# Mutating a helical minibinder against a cucurbit S-protein homolog

The binder covers a mixed surface on an S-protein homolog from Cucurbitaceae: aromatic side chains on a strand, aliphatic ones on a neighboring helix, and loops carrying tryptophan, leucine and polar residues. All structures and binding changes here come from computation, not experiment.

Target: MASNNGKIKSQETGPELPKPHEPLVTFHKFNIRIYNELQMYLLDSHCYSKDDDLGTKVLYPNDEQSWSFRGNWLGTTNFHCKLEWENGYLEFDAFSNDVKFLTNFCAKSSCCWSARQDGVYLTNQNGQVVFNQNWEMIRT

Starting binder, 75 residues: NGWTPEQTRAHLQRNIAKVRDKLRQLREALAEVKGQLAAGIGSPEGNRDVIRFHREVIAEHEAPLAQLLRMLAAV

Structure prediction before any mutation:
């Protein structure tokens, strides 16, 4: 017997939760940009969400990948990205519905990421490009 | 089918709580940025963008919350 309180059993067979009003005016539209600022290096970018897999894109120096989608106000939309180049690799969430993340970095309805040789950067609401995290080393 | 009224109520209450918490966070962020704009802290253009963003997203959450509350009352 699994677990503790008569679990809300198998969710795949429960009644569908009635949906909030949708429509005409609903989910906020966001744009995501991945910009390759590596000097002289190609960047492989693979981004996906539960519903959309964008495939692997090869970005030349100073090229970008961008796409738009409508966010889920219940907080389930997420885009995950895998970036790789000759000297680095990183997996990270390029978009999530975390209010602090959106307030600081996506308030123009656009989340702007830059890959630089010393790490991955984000543009904040004041237009400043700030360091987010280091690359991981690629092993043999 | 398969859900008791108590299970349905609990599920609705959890979702209502999630939406209320999100609205609380958005309203707190909005109030903070309004204060920054009034005090001349940070970029005025950036602060106005954040204010506009939060007002839009808050509005997008209000009708779904009201619908969830009506559904809970009908269980």
């Amino acid at each position: 017997m699994a677990s503790n309180n008569g679990k809300i059993k198998s969710q795949e067979t429960g009644p569908e939760l009635p949906k909030p009003h949708e429509p005409l005016v609903t989910f906020h539209k966001f744009n995501i940009r991945i910009y390759n600022e590596l000097q002289m290096y190609l960047l492989d970018s693979h981004c996906y969400s539960k519903d959309d897999d964008l495939g692997t894109k090869v970005l030349y120096p100073n090229d970008e990948q961008s796409w738009s989608f409508r966010g889920n106000w219940l907080g389930t939309t997420n885009f995950h990205c895998k970036l790789e180049w000759e000297n680095g690799y990183l997996e990270f969430d390029a978009f999530s519905n975390d209010v602090k993340f959106l307030t600081n970095f996506c308030a123009k309805s656009s989340c702007c990421w830059s890959a630089r040789q010393d790490g991955v950067y984000l543009t904040n609401q004041n237009g400043q490009v700030v360091f987010n995290q280091n690359w991981e080393m690629i092993r043999t | 089918n398969g859900w008791t009224p108590e299970q349905t109520r609990a599920h609705l209450q959890r979702n209502i709580a999630k939406v209320r918490d999100k609205l609380r966070q958005l309203r707190e962020a909005l109030a903070e940025v309004k204060g920054q704009l009034a005090a001349g802290i940070g970029s005025p253009e950036g602060n106005r963008d954040v204010i506009r963003f939060h007002r839009e997203v808050i509005a997008e959450h209000e009708a779904p919350l009201a619908q969830l509350l009506r559904m809970l009352a009908a269980v």

The binder's first helix meets target W73, N97 and V99. Its second runs past target T103, A107, H28 and W73, and the connecting loop touches target N126. Each variant is built on the best design so far, called the baseline.

## K22V

This variant's predicted affinity is lower than the baseline's. Binder K22, in the first helix, hydrogen-bonds to the backbone of target N97 and rests against V99. Valine is short and has no side-chain donor, so it probably forfeits that bond, though the variant cannot be placed reliably on the target. K22 stays.

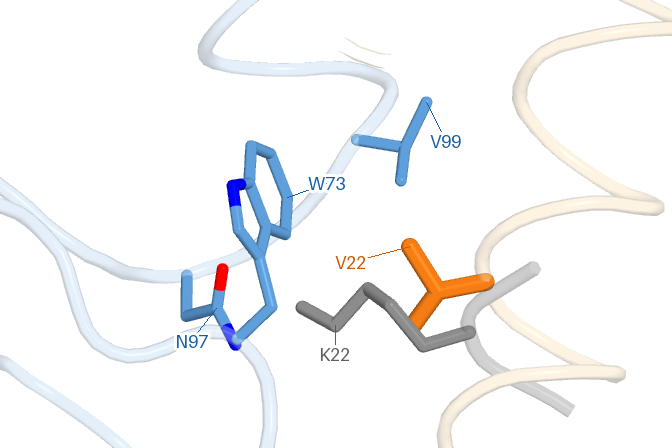
K22V near target W73, N97 and V99, with the old side chain gray, the new one orange and target residues blue. These views use one predicted model apiece and draw its polar contacts as dashes; only those that persist from model to model count as bonds in the text.

## E60S

Against the baseline, E60S ranks lower for predicted binding. Binder E60, in the second helix, lies against target T26 and H28 and hydrogen-bonds to the H28 backbone. No dependable complex emerges, but serine is plausibly too short to bridge that gap. The mutation is dropped.

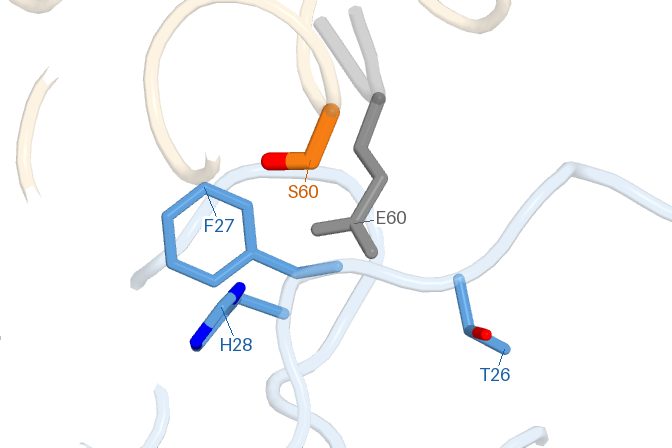
E60S beside target T26, F27 and H28.

## V19Y and Q25L

In silico, this pair should lower affinity sharply. In the binder's first helix, V19 touches target W73 and Q25 touches target V99. Tyrosine may crowd the tryptophan, while leucine removes a polar amide. The new arrangement is uncertain and neither mutation is isolated, so the blame cannot be assigned. Both are dropped.

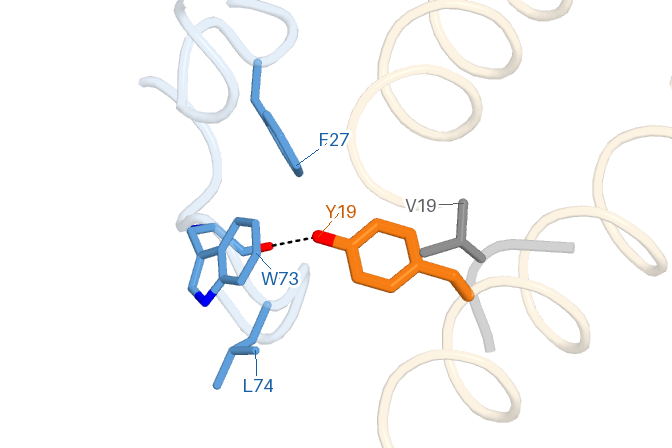
V19Y beside target F27, W73 and L74.

## R14E and S43D

Predicted affinity seems about the same as the baseline's. Binder position 14, in the first helix, makes no lasting target contact with either charge. In the binder's loop, aspartate still touches target N126, but the backbone hydrogen bond made by S43 disappears. That bond may be dispensable, unless the mutations offset each other. Neither is kept.

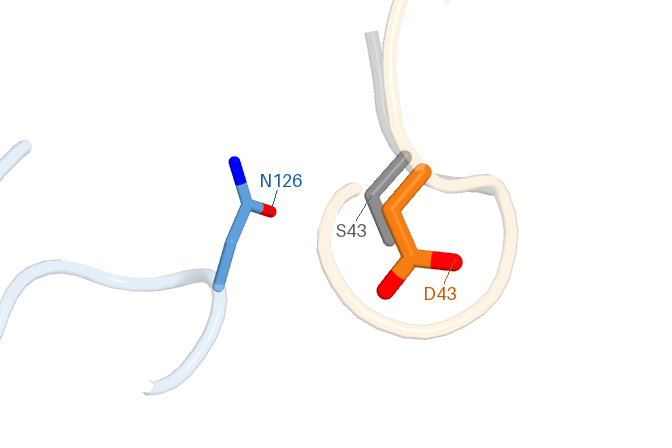
S43D beside target N126, with the old binder overlaid on the new pose.

## F53Y and E56D

This variant ranks far below the baseline for predicted binding. In the binder's second helix, F53 nestles among target H28, F30, L102 and A107, while E56 only grazes H28. Burying a tyrosine hydroxyl in that largely nonpolar pocket could be costly, but there is no trustworthy pose, and the shorter aspartate may contribute. The baseline stands.

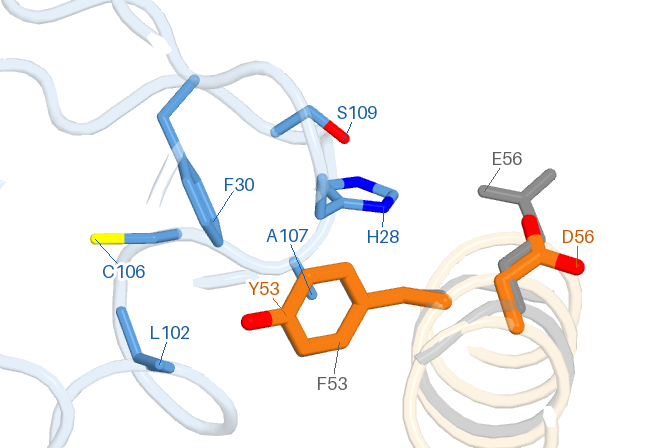
F53Y and E56D overlaid on the earlier pose, near target H28, F30, L102 and A107.

## E60R and L68M

Together, these second-helix mutations are expected to weaken binding greatly. Arginine replaces binder E60's hydrogen-bond acceptor with a larger, positive donor, probably a poor match for the target H28 backbone. Binder L68 only brushes target W73, and without a settled pose methionine's effect is unknown. Both are discarded.

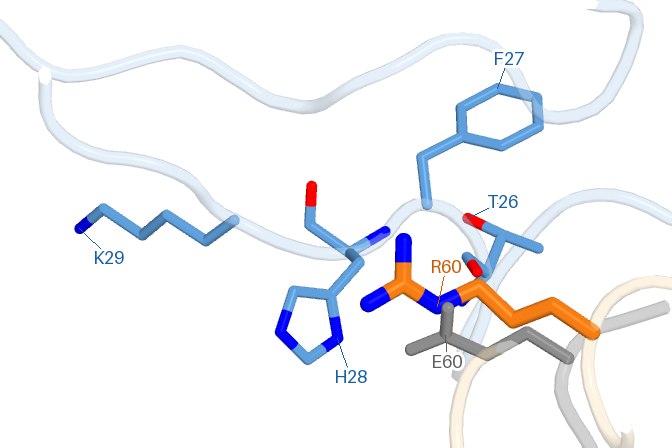
E60R overlaid on the earlier pose, near target T26, H28 and K29.

## A63L

The modelled affinity looks essentially unchanged. Binder A63, in the second helix, has no consistent target partner, and leucine just reaches target V25. The binder also shifts, taking its H61 off target W73, so a marginal gain may be balancing a small loss. Alanine stays.

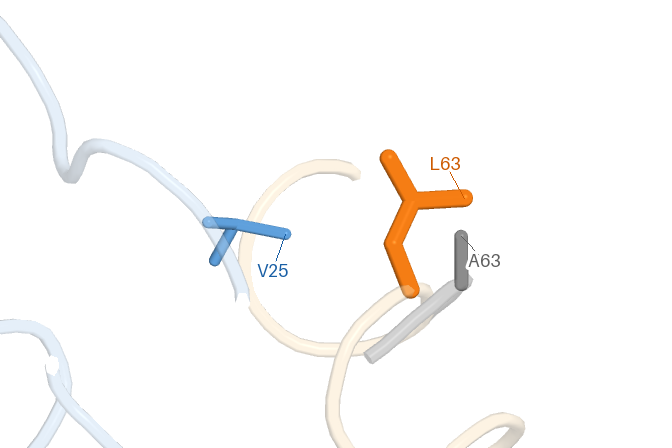
A63L near target V25, with the old binder overlaid on the new pose.

## P64L

Compared with the baseline, P64L ranks higher for predicted binding. Binder P64 touches target W73, whereas leucine settles against target T26 and L74. Binder E60 gains a hydrogen bond to W73 and binder L68 meets L74, although binder M71 leaves target P18. Leucine likely helps by covering more nonpolar surface and relieving proline's strain on the second helix. P64L joins the baseline.

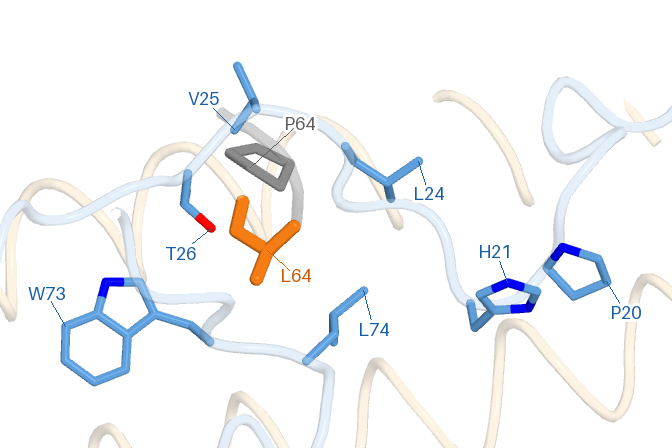
P64L among target T26, W73 and L74.

## F53A

Computationally, F53A should cut affinity steeply. A methyl group replaces the binder ring that sits among target H28, F30, L102 and A107. This presumably leaves the pocket empty, though no reliable structure confirms it. F53 is retained.

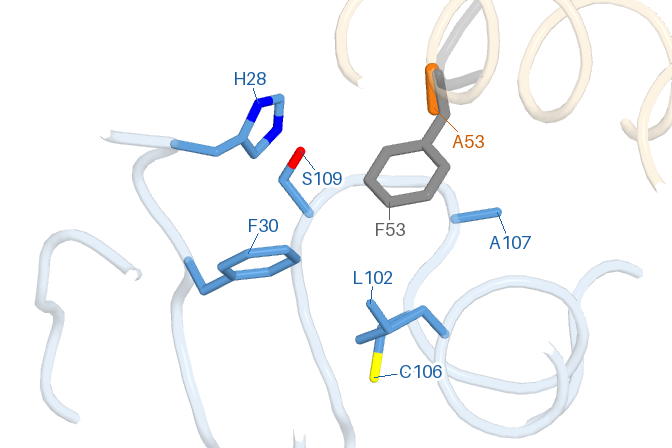
F53A overlaid on the earlier pose, among target H28, F30, L102 and A107.

## M71E

Predicted affinity comes out above the baseline's. Near the end of the second helix, binder M71 now only skims target L17, while glutamate hydrogen-bonds to target H21. A polar side chain with a partner may suit this edge better than a loosely placed methionine. M71E is carried forward.

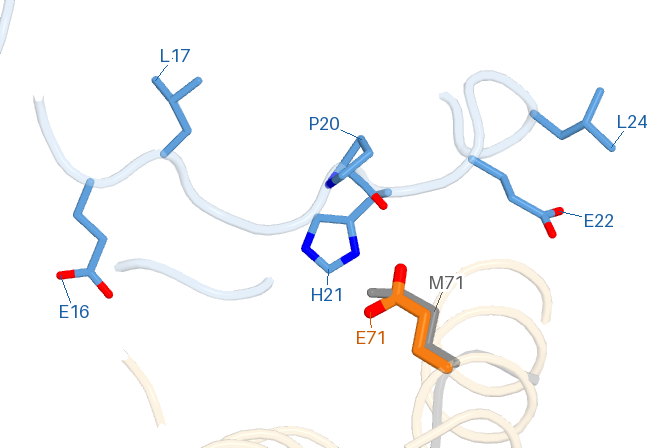
M71E near target L17 and H21.

## E60L

Set against the baseline, E60L ranks far lower for predicted binding. Binder E60 hydrogen-bonds to target H28 and W73. Leucine cannot, and makes only glancing contact with target T26 and F27, while binder V57 loses H28. The site appears to need polar bonding more than hydrophobic bulk, and E60 stays.

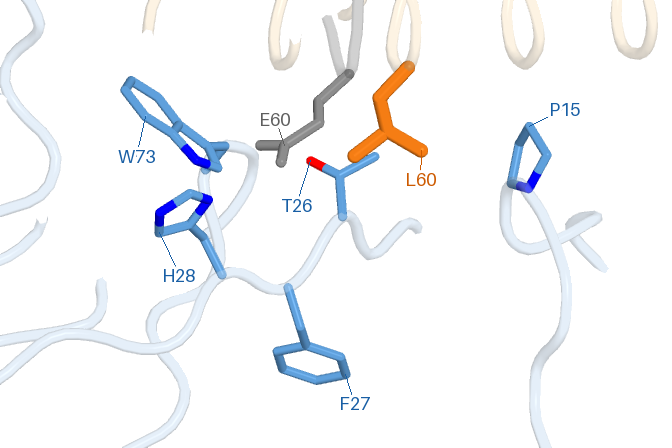
E60L near target T26, F27, H28 and W73.

## Q25V

In silico, Q25V should reduce affinity substantially. Glutamine and valine both touch target V99, and the visible loss lies elsewhere, between binder S43 and target N126. These contacts hardly explain so large a drop, though beta-branched valine may unsettle the first helix. Q25 stays.

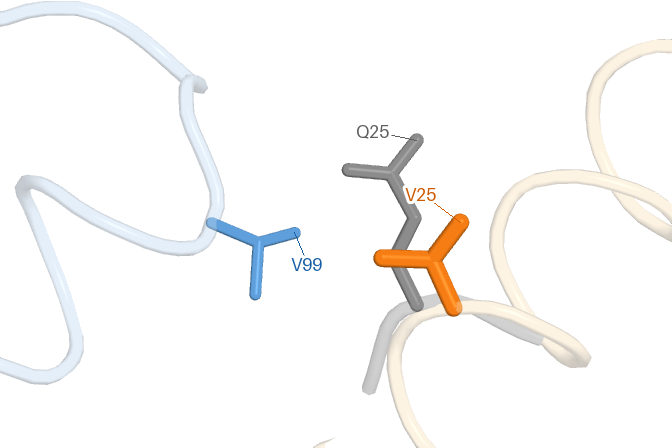
Q25V beside target V99.

## F53S and E60Q

This variant's computed affinity falls far short of the baseline's. Serine removes the binder's ring from the pocket around target F30 and L102. Glutamine preserves binder E60's reach toward target H28 and W73 but lacks its charge. Either could matter, and the bound geometry is uncertain. Neither is adopted.

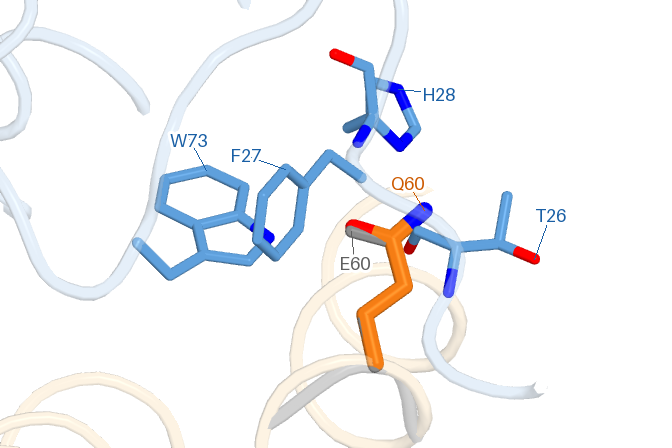
E60Q overlaid on the earlier pose, near target T26, H28 and W73.

## N1I and H61E

Benchmarked against the baseline, this pair ranks much lower for predicted binding. Isoleucine brings the binder's previously unengaged N-terminus onto target P15. In the second helix, glutamate gives up binder H61's contact with target W73. Binder V57 and E60 also lose W73, and binder L64 trades target L74 for F27. Disruption around the tryptophan seems the likely cause, although the mutations are not separated. Both are dropped.

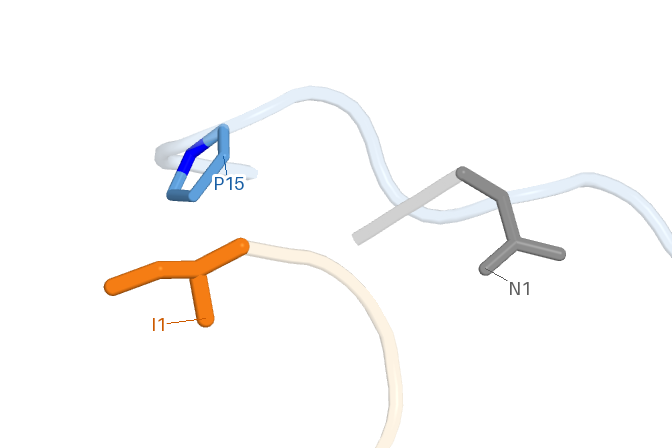
N1I beside target P15, with the old binder overlaid on the new pose.

## L26F and V33T

These first-helix mutations are predicted to raise affinity. Binder L26 touches target V99, and phenylalanine keeps that contact while extending to target W73. Binder position 33 has no persistent target contact before or after. Added aromatic packing is a reasonable explanation, but threonine's share is unknown. Both enter the baseline.

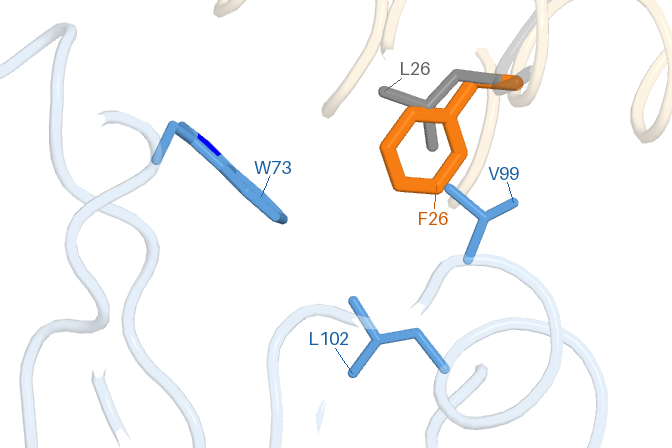
L26F near target W73, V99 and L102.

## N15T and F53S

Modelled affinity is far below the baseline's. Binder N15, in the first helix, rests on target L74, while threonine scarcely reaches W73 or L74. Binder S53 hydrogen-bonds to target H28 and S109 in place of the ring's pocket packing.

The binder shifts: its F26 moves from target W73 to L102, its E45 takes over D49's salt bridge to target K108, its E56 bonds to target H28, and its V50 leaves target Q125. The new polar contacts apparently cannot repay the lost packing. Neither mutation is kept.

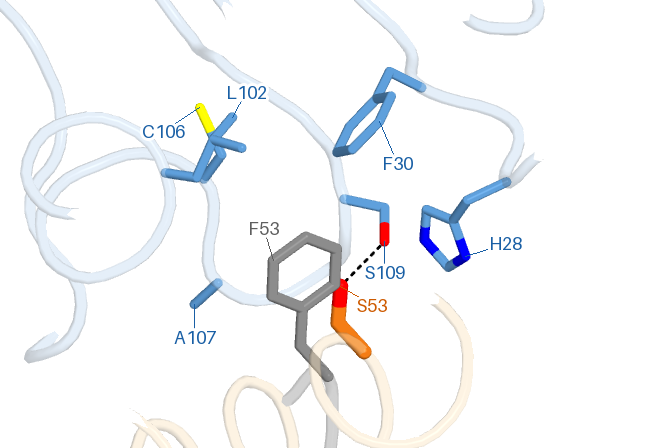
F53S among target H28, F30, L102 and S109.

## What this target wants

The best design carries L26F, V33T, P64L and M71E, and ranks far above the start for predicted binding, with a confidently modelled interface.

Final binder: NGWTPEQTRAHLQRNIAKVRDKLRQFREALAETKGQLAAGIGSPEGNRDVIRFHREVIAEHEALLAQLLRELAAV

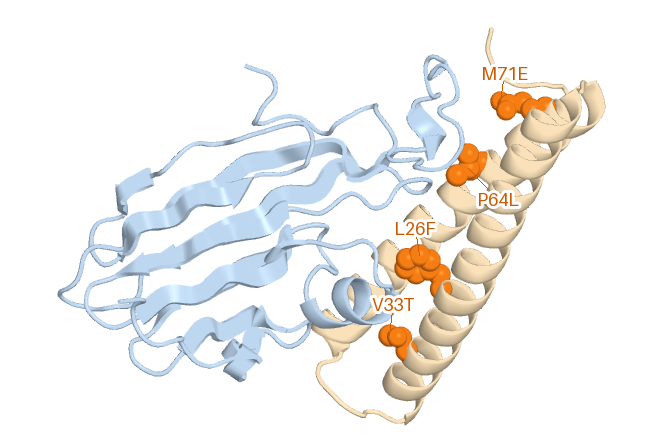
The final complex, with the target pale blue, the binder pale orange and the side chains changed from the start as orange spheres.

The predictions favor phenylalanine at binder position 53, filling the target pocket of H28, F30, L102 and A107, and glutamate at 60, hydrogen-bonding to target H28 and W73. They also favor surrounding target W73 with binder F26, V57 and H61, with binder L64 on neighboring target L74.

Toward the edges, long polar side chains are preferred: binder K22 at the target N97 backbone, binder Q25 on target V99, and binder E71, although its bond to target H21 is not evident in the final complex.

On this evidence, avoid shrinking binder F53, replacing the carboxylate at 60, or putting valine at 22 or 25 or proline at 64. Tyrosine at 19 or 53 and glutamate at 61 also look risky, though each appears only alongside another mutation.